Designing a minibinder against Invasion associated locus B

The target, Invasion associated locus B: MKSLNAKAIRTLFALGGAACVAASGAGIAAAQQQQPPQGWFKACTKQEDVDICNVQNVLIAETGQMITGVSLIEVKGKVNRKVFQITVPTGRMVPPGIGMQIDGGQTQKIDYAICLPDRCIAEAQLTDQLVASFKKGSELTLTSVNFQNQPNPIKMPLSGFTAAYDGDPLPQSDIEDRQKKLQDFVNKNNQEFTDKLREAQEKAKKGE

The starting design, a 78-residue minibinder: MFTKMEKKILKIMKAIYKEGKEETGLSPDFYAIPVIREVRKDFFEEGGDEKSFEKFLEKLIKEEPEVKDLILSYLYLQ

In silico complex, binder last:
């Protein structure tokens, strides 16, 4: 069962979940390569008696590896739910959860809900206070702890969040185009990263 | 104790590890899989097999602090 597949019905996830897995983060440096299609956006879908909207951003490394995804999910209609989710790679220490800070402020602990073979998802209630803090802040820092008890702080910009949260969802065609561009970016940069490893490998074989 | 072949492979592992760290700026859990995959290929080309590679990694965890985190990340994420 591929839970990240767009066929995963009844989830609070939007189609953007698959992009989180396929994408790479921008945490390295903006000057290296063509920037991935990143930034805050809203995707909405209608299923049976509810509307599901997901405001999300994904950081993808220039190597093509997903670093962190954030989703603010609202389900409206016959059922009403508001969920805040953070997605990180697997291999996390569960008890510490994910530490969340806005602009270096006080740390909020977000508990993990589930770890899948390739990622872990922390989850909390999406409150109006959380949304207000995202609108006011400039930078989100998300700190997971890996299985070796090492903190892994990842910074995500909040620029563009207000416009995405308050604005219209992207048309379906724009979402599909964004996902295709992310997949192409990931595939290309995974290959480039592998090539750099092979170059270092060959250099080491020739050297003493 | 490391054999001549194992010392050669360890040198290669350290070089690839350094490259992965420099390219990503991240902890080894973000790149351990591709790094160790390339090292395994070299190990097999030198006549090793999966069982001896597993033993080699176990020995490295005990005796080579520099690559311990990389290898533990690989084993945990497999």
């Amino acid at each position: 069962m591929k839970s990240l597949n767009a066929k995963a019905i009844r989830t609070l996830f939007a189609l953007g979940g698959a992009a989180c897995v396929a994408a790479s983060g921008a945490g390295i440096a903006a000057a290296q390569q063509q920037q991935p299609p990143q930034g805050w956006f809203k995707a909405c879908t209608k299923q049976e008696d509810v509307d599901i909207c997901n405001v999300q951003n994904v950081l993808i490394a220039e190597t093509g590896q997903m670093i962190t995804g954030v989703s603010l999910i609202e389900v409206k209609g016959k059922v009403n739910r508001k969920v805040f989710q953070i997605t990180v790679p697997t291999g996390r220490m569960v008890p510490p959860g994910i530490g969340m800070q806005i602009d270096g402020g006080q740390t909020q602990k977000i508990d993990y809900a589930i770890c899948l073979p390739d990622r872990c998802i922390a989850e909390a209630q999406l409150t109006d206070q959380l949304v207000a803090s995202f609108k006011k802040g400039s930078e989100l820092t998300l700190t997971s702890v890996n299985f070796q008890n090492q903190p892994n702080p990842i910074k995500m910009p909040l620029s563009g969040f207000t416009a995405a949260y308050d604005g219209d969802p992207l048309p379906q065609s724009d979402i599909e185009d964004r996902q295709k561009k992310l997949q192409d970016f990931v595939n290309k940069n995974n290959q480039e990263f592998t090539d750099k490893l092979r170059e270092a490998q060959e250099k080491a074989k020739k050297g003493e | 104790m490391f054999t001549k072949m194992e010392k050669k492979i360890l040198k290669i592992m350290k070089a690839i590890y350094k490259e992965g760290k420099e390219e990503t700026g991240l902890s080894p859990d973000f790149y351990a899989i591709p790094v160790i995959r390339e090292v395994r290929k070299d190990f097999f080309e030198e006549g090793g097999d999966e069982k001896s590679f597993e033993k080699f990694l176990e020995k490295l965890i005990k005796e080579e602090p520099e690559v311990k985190d990389l290898i533990l990340s690989y084993l945990y994420l497999q």

The site combines a target helix, running through F193, L197, Q201 and K205, with strands and loops carrying I67, P89, R92, F147, Q148 and N152. All structures and outcomes here come from computation, and none has been measured. Each candidate mutates the running best, initially the starting design, and is compared with it.

What does I16V do in the binder's first helix? Computed binding goes up, and the mutation is kept. Valine touches target L197 and Q201 just as isoleucine did, while binder I12 now reaches target A204. The smaller side chain may let the helices settle together, though the contacts offer no clear explanation.

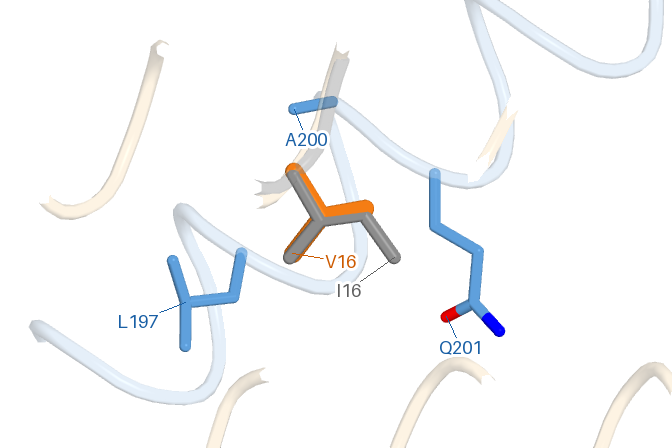
I16V beside target L197, A200 and Q201, with the old side chain gray, the new one orange and target residues blue. Here and below, any dashes link polar atoms that lie close in one sampled model; the discussion ignores those that don't recur across predictions.

How do A15V, in the first helix, and P34V, in the second, fare together? The predicted effect is strongly negative, and both are dropped. Binder A15 only grazed target A200 and A204, while P34 rested on L197. The candidate has no reliable modelled placement, so neither valine can be singled out.

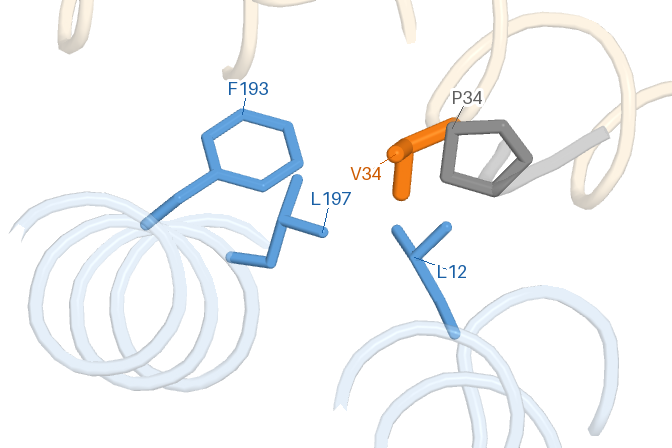
P34V with target F193 and L197.

What about F30Y, in the loop between those helices? It is predicted to boost binding and joins the running best. Phenylalanine lay against target I67, P89 and N152. Tyrosine keeps the ring on I67 and P89 and adds hydrogen bonds to R92, N152 and the I67 backbone. A hydroxyl seems to suit this partly polar pocket.

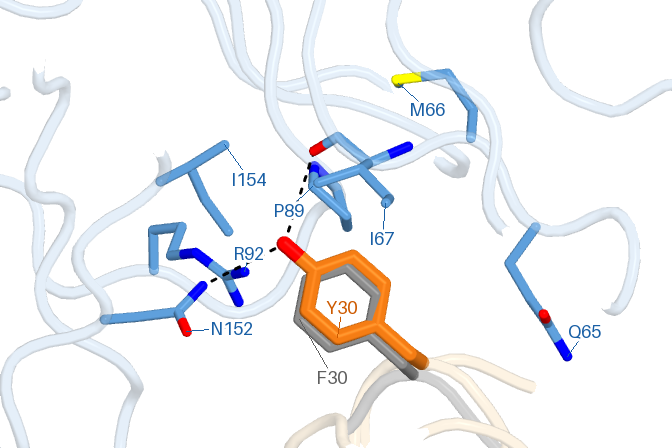
F30Y among target I67, P89, R92 and N152.

Next, what happens with K11I in the first helix and Y31H in the loop? The pair underperforms in silico and is discarded. Binder K11 hydrogen-bonded to the backbone of target G207 and E208, whereas isoleucine finds no lasting partner. Histidine sits on target F193 as tyrosine did. The missing lysine bonds could be responsible, but neither mutation is tested alone.

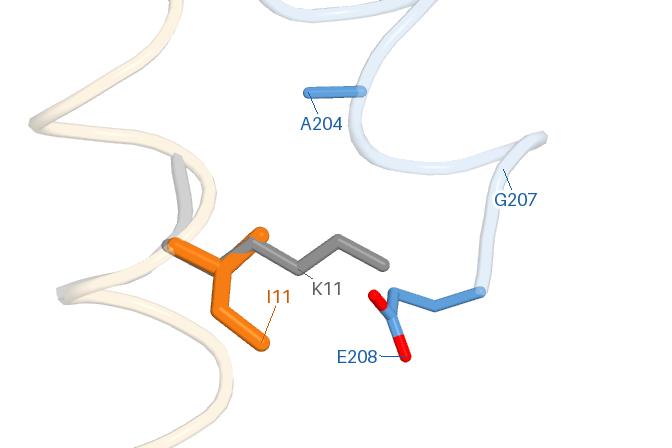
K11I near target A204, G207 and E208.

What does the loop mutation Y30S bring? Computed binding goes down sharply, so tyrosine stays. Serine merely brushes target Q65, giving up the packing on I67 and P89 along with tyrosine's hydrogen bonds. A hydroxyl apparently needs the ring to fill the space and carry it within reach.

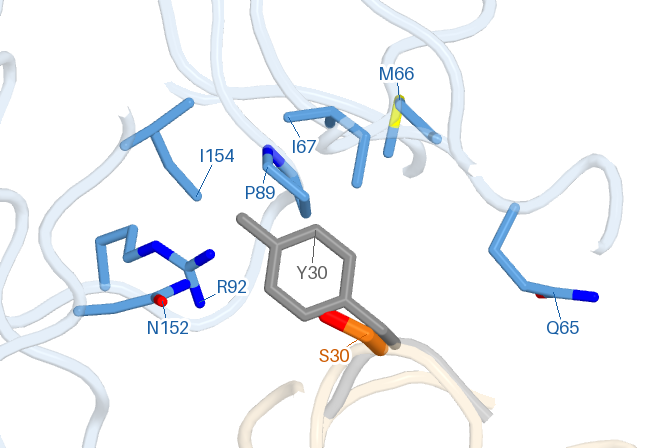
Y30S among target Q65, I67, P89, R92 and N152.

And Y76R, in the binder's fourth helix? It is predicted to diminish binding greatly and is set aside. Tyrosine lay against target G91, but with arginine the binder's position becomes uncertain. A positive charge may be unwelcome near the target's R92, although there are no dependable contacts to confirm that.

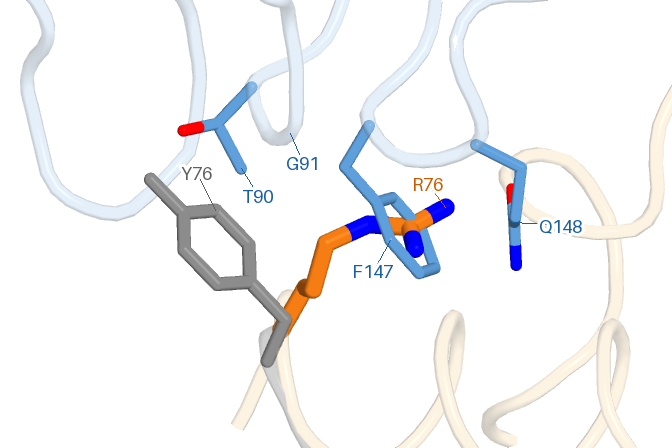
Y76R overlaid on the earlier design's pose, with target T90, G91, F147 and Q148.

How does Y76A do alongside E19T in the first helix? This candidate outperforms in silico and becomes the running best. Threonine retains glutamate's contacts with target L197 and A200 and adds K196, while alanine touches F147 instead of G91. Either could drive the gain, but position 76 evidently can do without a ring, so arginine's problem was probably its own charge or shape.

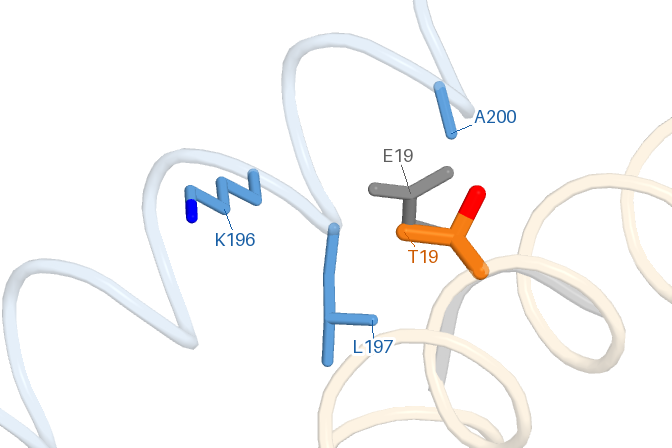
E19T against target K196, L197 and A200.

What comes of S27P in the loop with E38I in the second helix? The predicted effect is positive, and both carry forward. Position 27 skims target N152 before and after. Position 38 trades a salt bridge with target R198 and a backbone hydrogen bond to Q201 for packing on L197 and Q201. Elsewhere, binder Y30 loses its bond to R92. Better nonpolar coverage of L197 may help, as might a stiffer loop; the two cannot be separated.

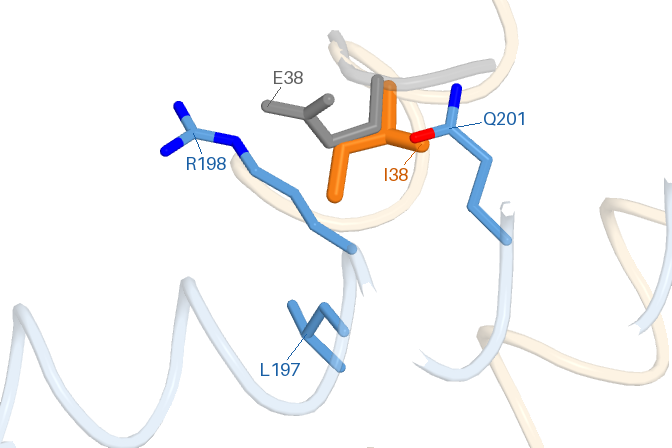
E38I beside target L197, R198 and Q201.

Where does T24H, in the first helix, lead? Computed binding falls steeply, and threonine remains. It nestled against target T63 and F193. Histidine hydrogen-bonds to T63 and Q65 but leaves F193, and binder Y30 loses touch with Q65. The new bonds seem a poor exchange for a compact fit.

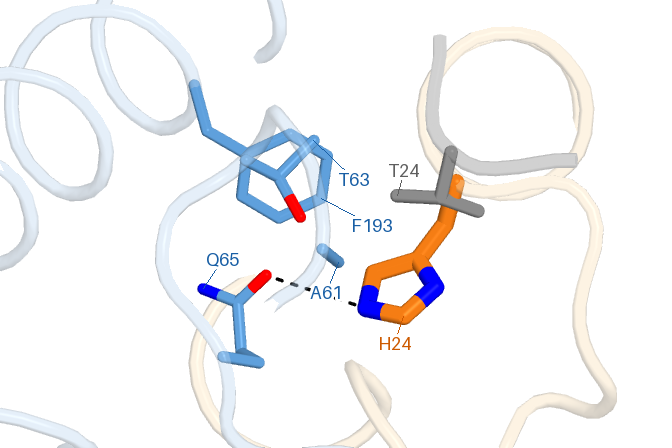
T24H among target T63, Q65 and F193.

What of G20A and D42E, in the first and second helices? Predicted binding is essentially unchanged, so neither is adopted. Alanine rests on target F193, which glycine hardly reached. Glutamate preserves aspartate's hydrogen bond to Q201 and salt bridge with K205. Binder P34 and V35 slip off L197, perhaps cancelling any benefit.

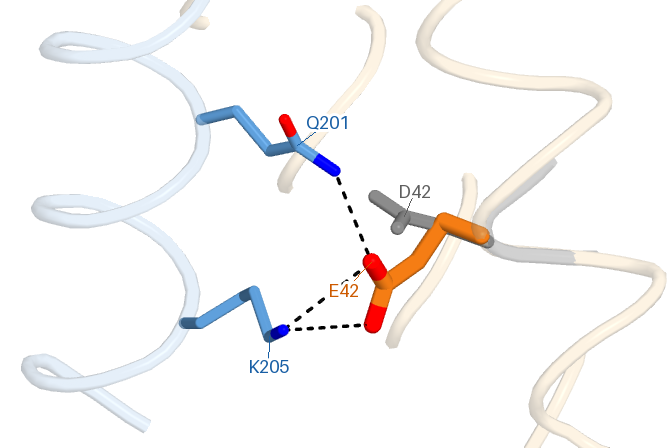
D42E with target Q201 and K205.

What does D69I do in the fourth helix? The predicted effect is negative, and aspartate is retained. It hydrogen-bonded to target Q150 and, through its own backbone, to Q148. Isoleucine simply leans on Q148, and binder S73 also loses its bond to that residue. These glutamines appear to prefer polar partners.

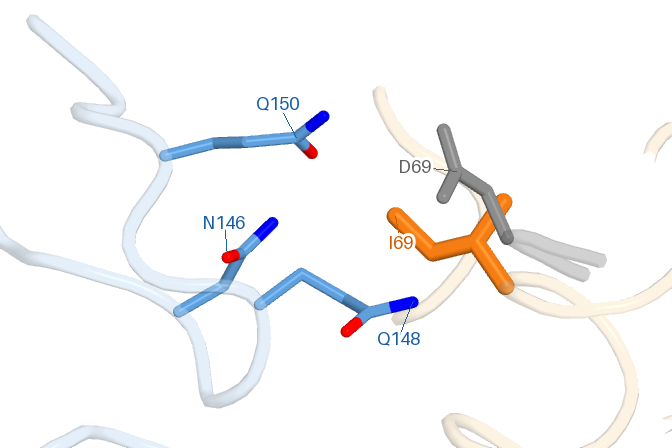
D69I near target N146, Q148 and Q150.

How does P34K fare in the second helix? It performs about equally in silico, leaving the running best in place. Proline touched target L197; lysine extends along F193, T194 and L197 and hydrogen-bonds to T194, while binder V35 loses L197. The extra reach brings no net predicted gain, but shows that proline is replaceable.

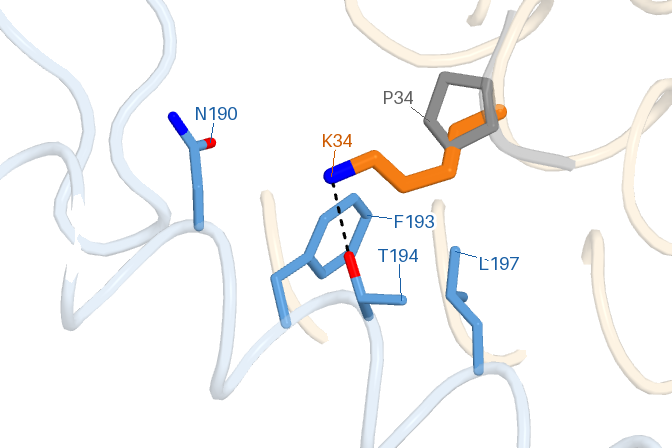
P34K along target F193, T194 and L197.

What about reversing a charge on that helix with K41E? Computed binding holds level, and the mutation is not kept. Lysine had no consistent partner, whereas glutamate forms a salt bridge with target R198. Such an exposed pair may gain little over interacting with water.

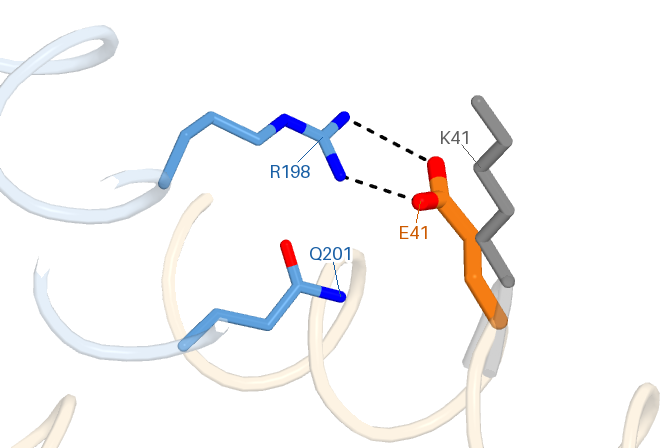
K41E near target R198 and Q201.

Back in the loop, what does Y30K do? It underperforms badly in silico and is rejected. Tyrosine covered target Q65, I67 and P89 and hydrogen-bonded to N152; lysine keeps only P89. Binder D69 also loses its bonds to Q148 and Q150. With the serine result, this suggests that neither length nor polarity replaces an aromatic ring.

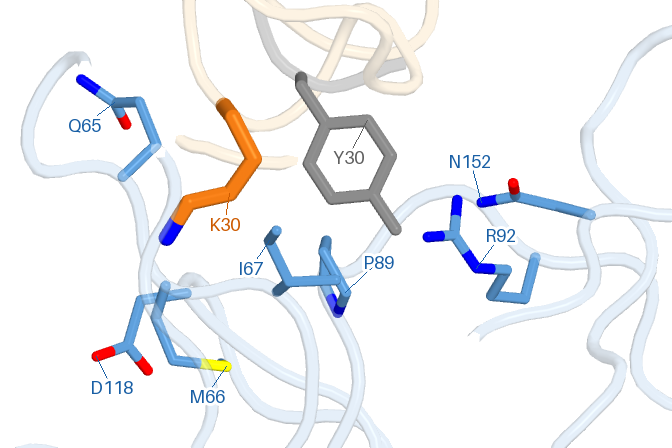
Y30K among target Q65, I67, P89, R92 and N152.

What happens when P34K and D42E are combined? The predicted effect is neutral, and the running best stands. Lysine leaves proline's partner, target L197, to touch F193 and hydrogen-bond to T194 and the N190 backbone. Glutamate maintains aspartate's links to Q201 and K205. Binder V35 again loses L197, possibly offsetting the new bonds.

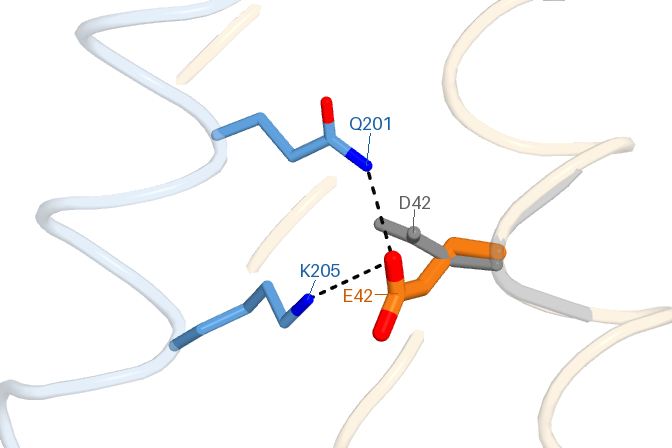
D42E beside target Q201 and K205.

The best design overall carries I16V, E19T, S27P, F30Y, E38I and Y76A. It far outperforms the starting design in silico, and its interface is predicted with confidence.

Its sequence: MFTKMEKKILKIMKAVYKTGKEETGLPPDYYAIPVIRIVRKDFFEEGGDEKSFEKFLEKLIKEEPEVKDLILSYLALQ

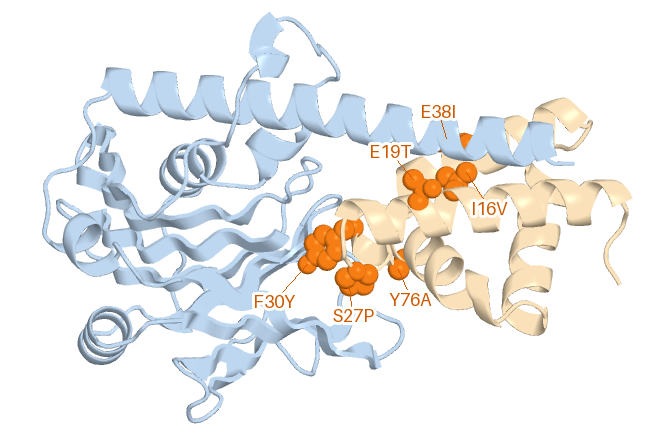
The final complex, with the target pale blue, the binder pale orange and side chains that differ from the start as orange spheres.

So what does this target want? The predictions favor an aromatic residue at binder position 30, with tyrosine the best tried, against target I67, P89 and N152. Along the target helix they favor compact, uncharged side chains: binder V16, T19 and I38 around L197, and T24 against F193, though T19 and I38 were only tested in pairs. Polar residues fit the margins, with binder D69 meeting target Q148 and Q150, either acid at 42 meeting K205, and D29 and E23, never varied, pairing with R92 and K196. Alanine suffices at binder position 76, against target F147.

The predictions argue against serine or lysine at binder position 30, histidine at 24, isoleucine at 69 and arginine at 76, and against the pairs A15V with P34V and K11I with Y31H. Extra polar bonds from positions 34 and 41 bring no predicted benefit.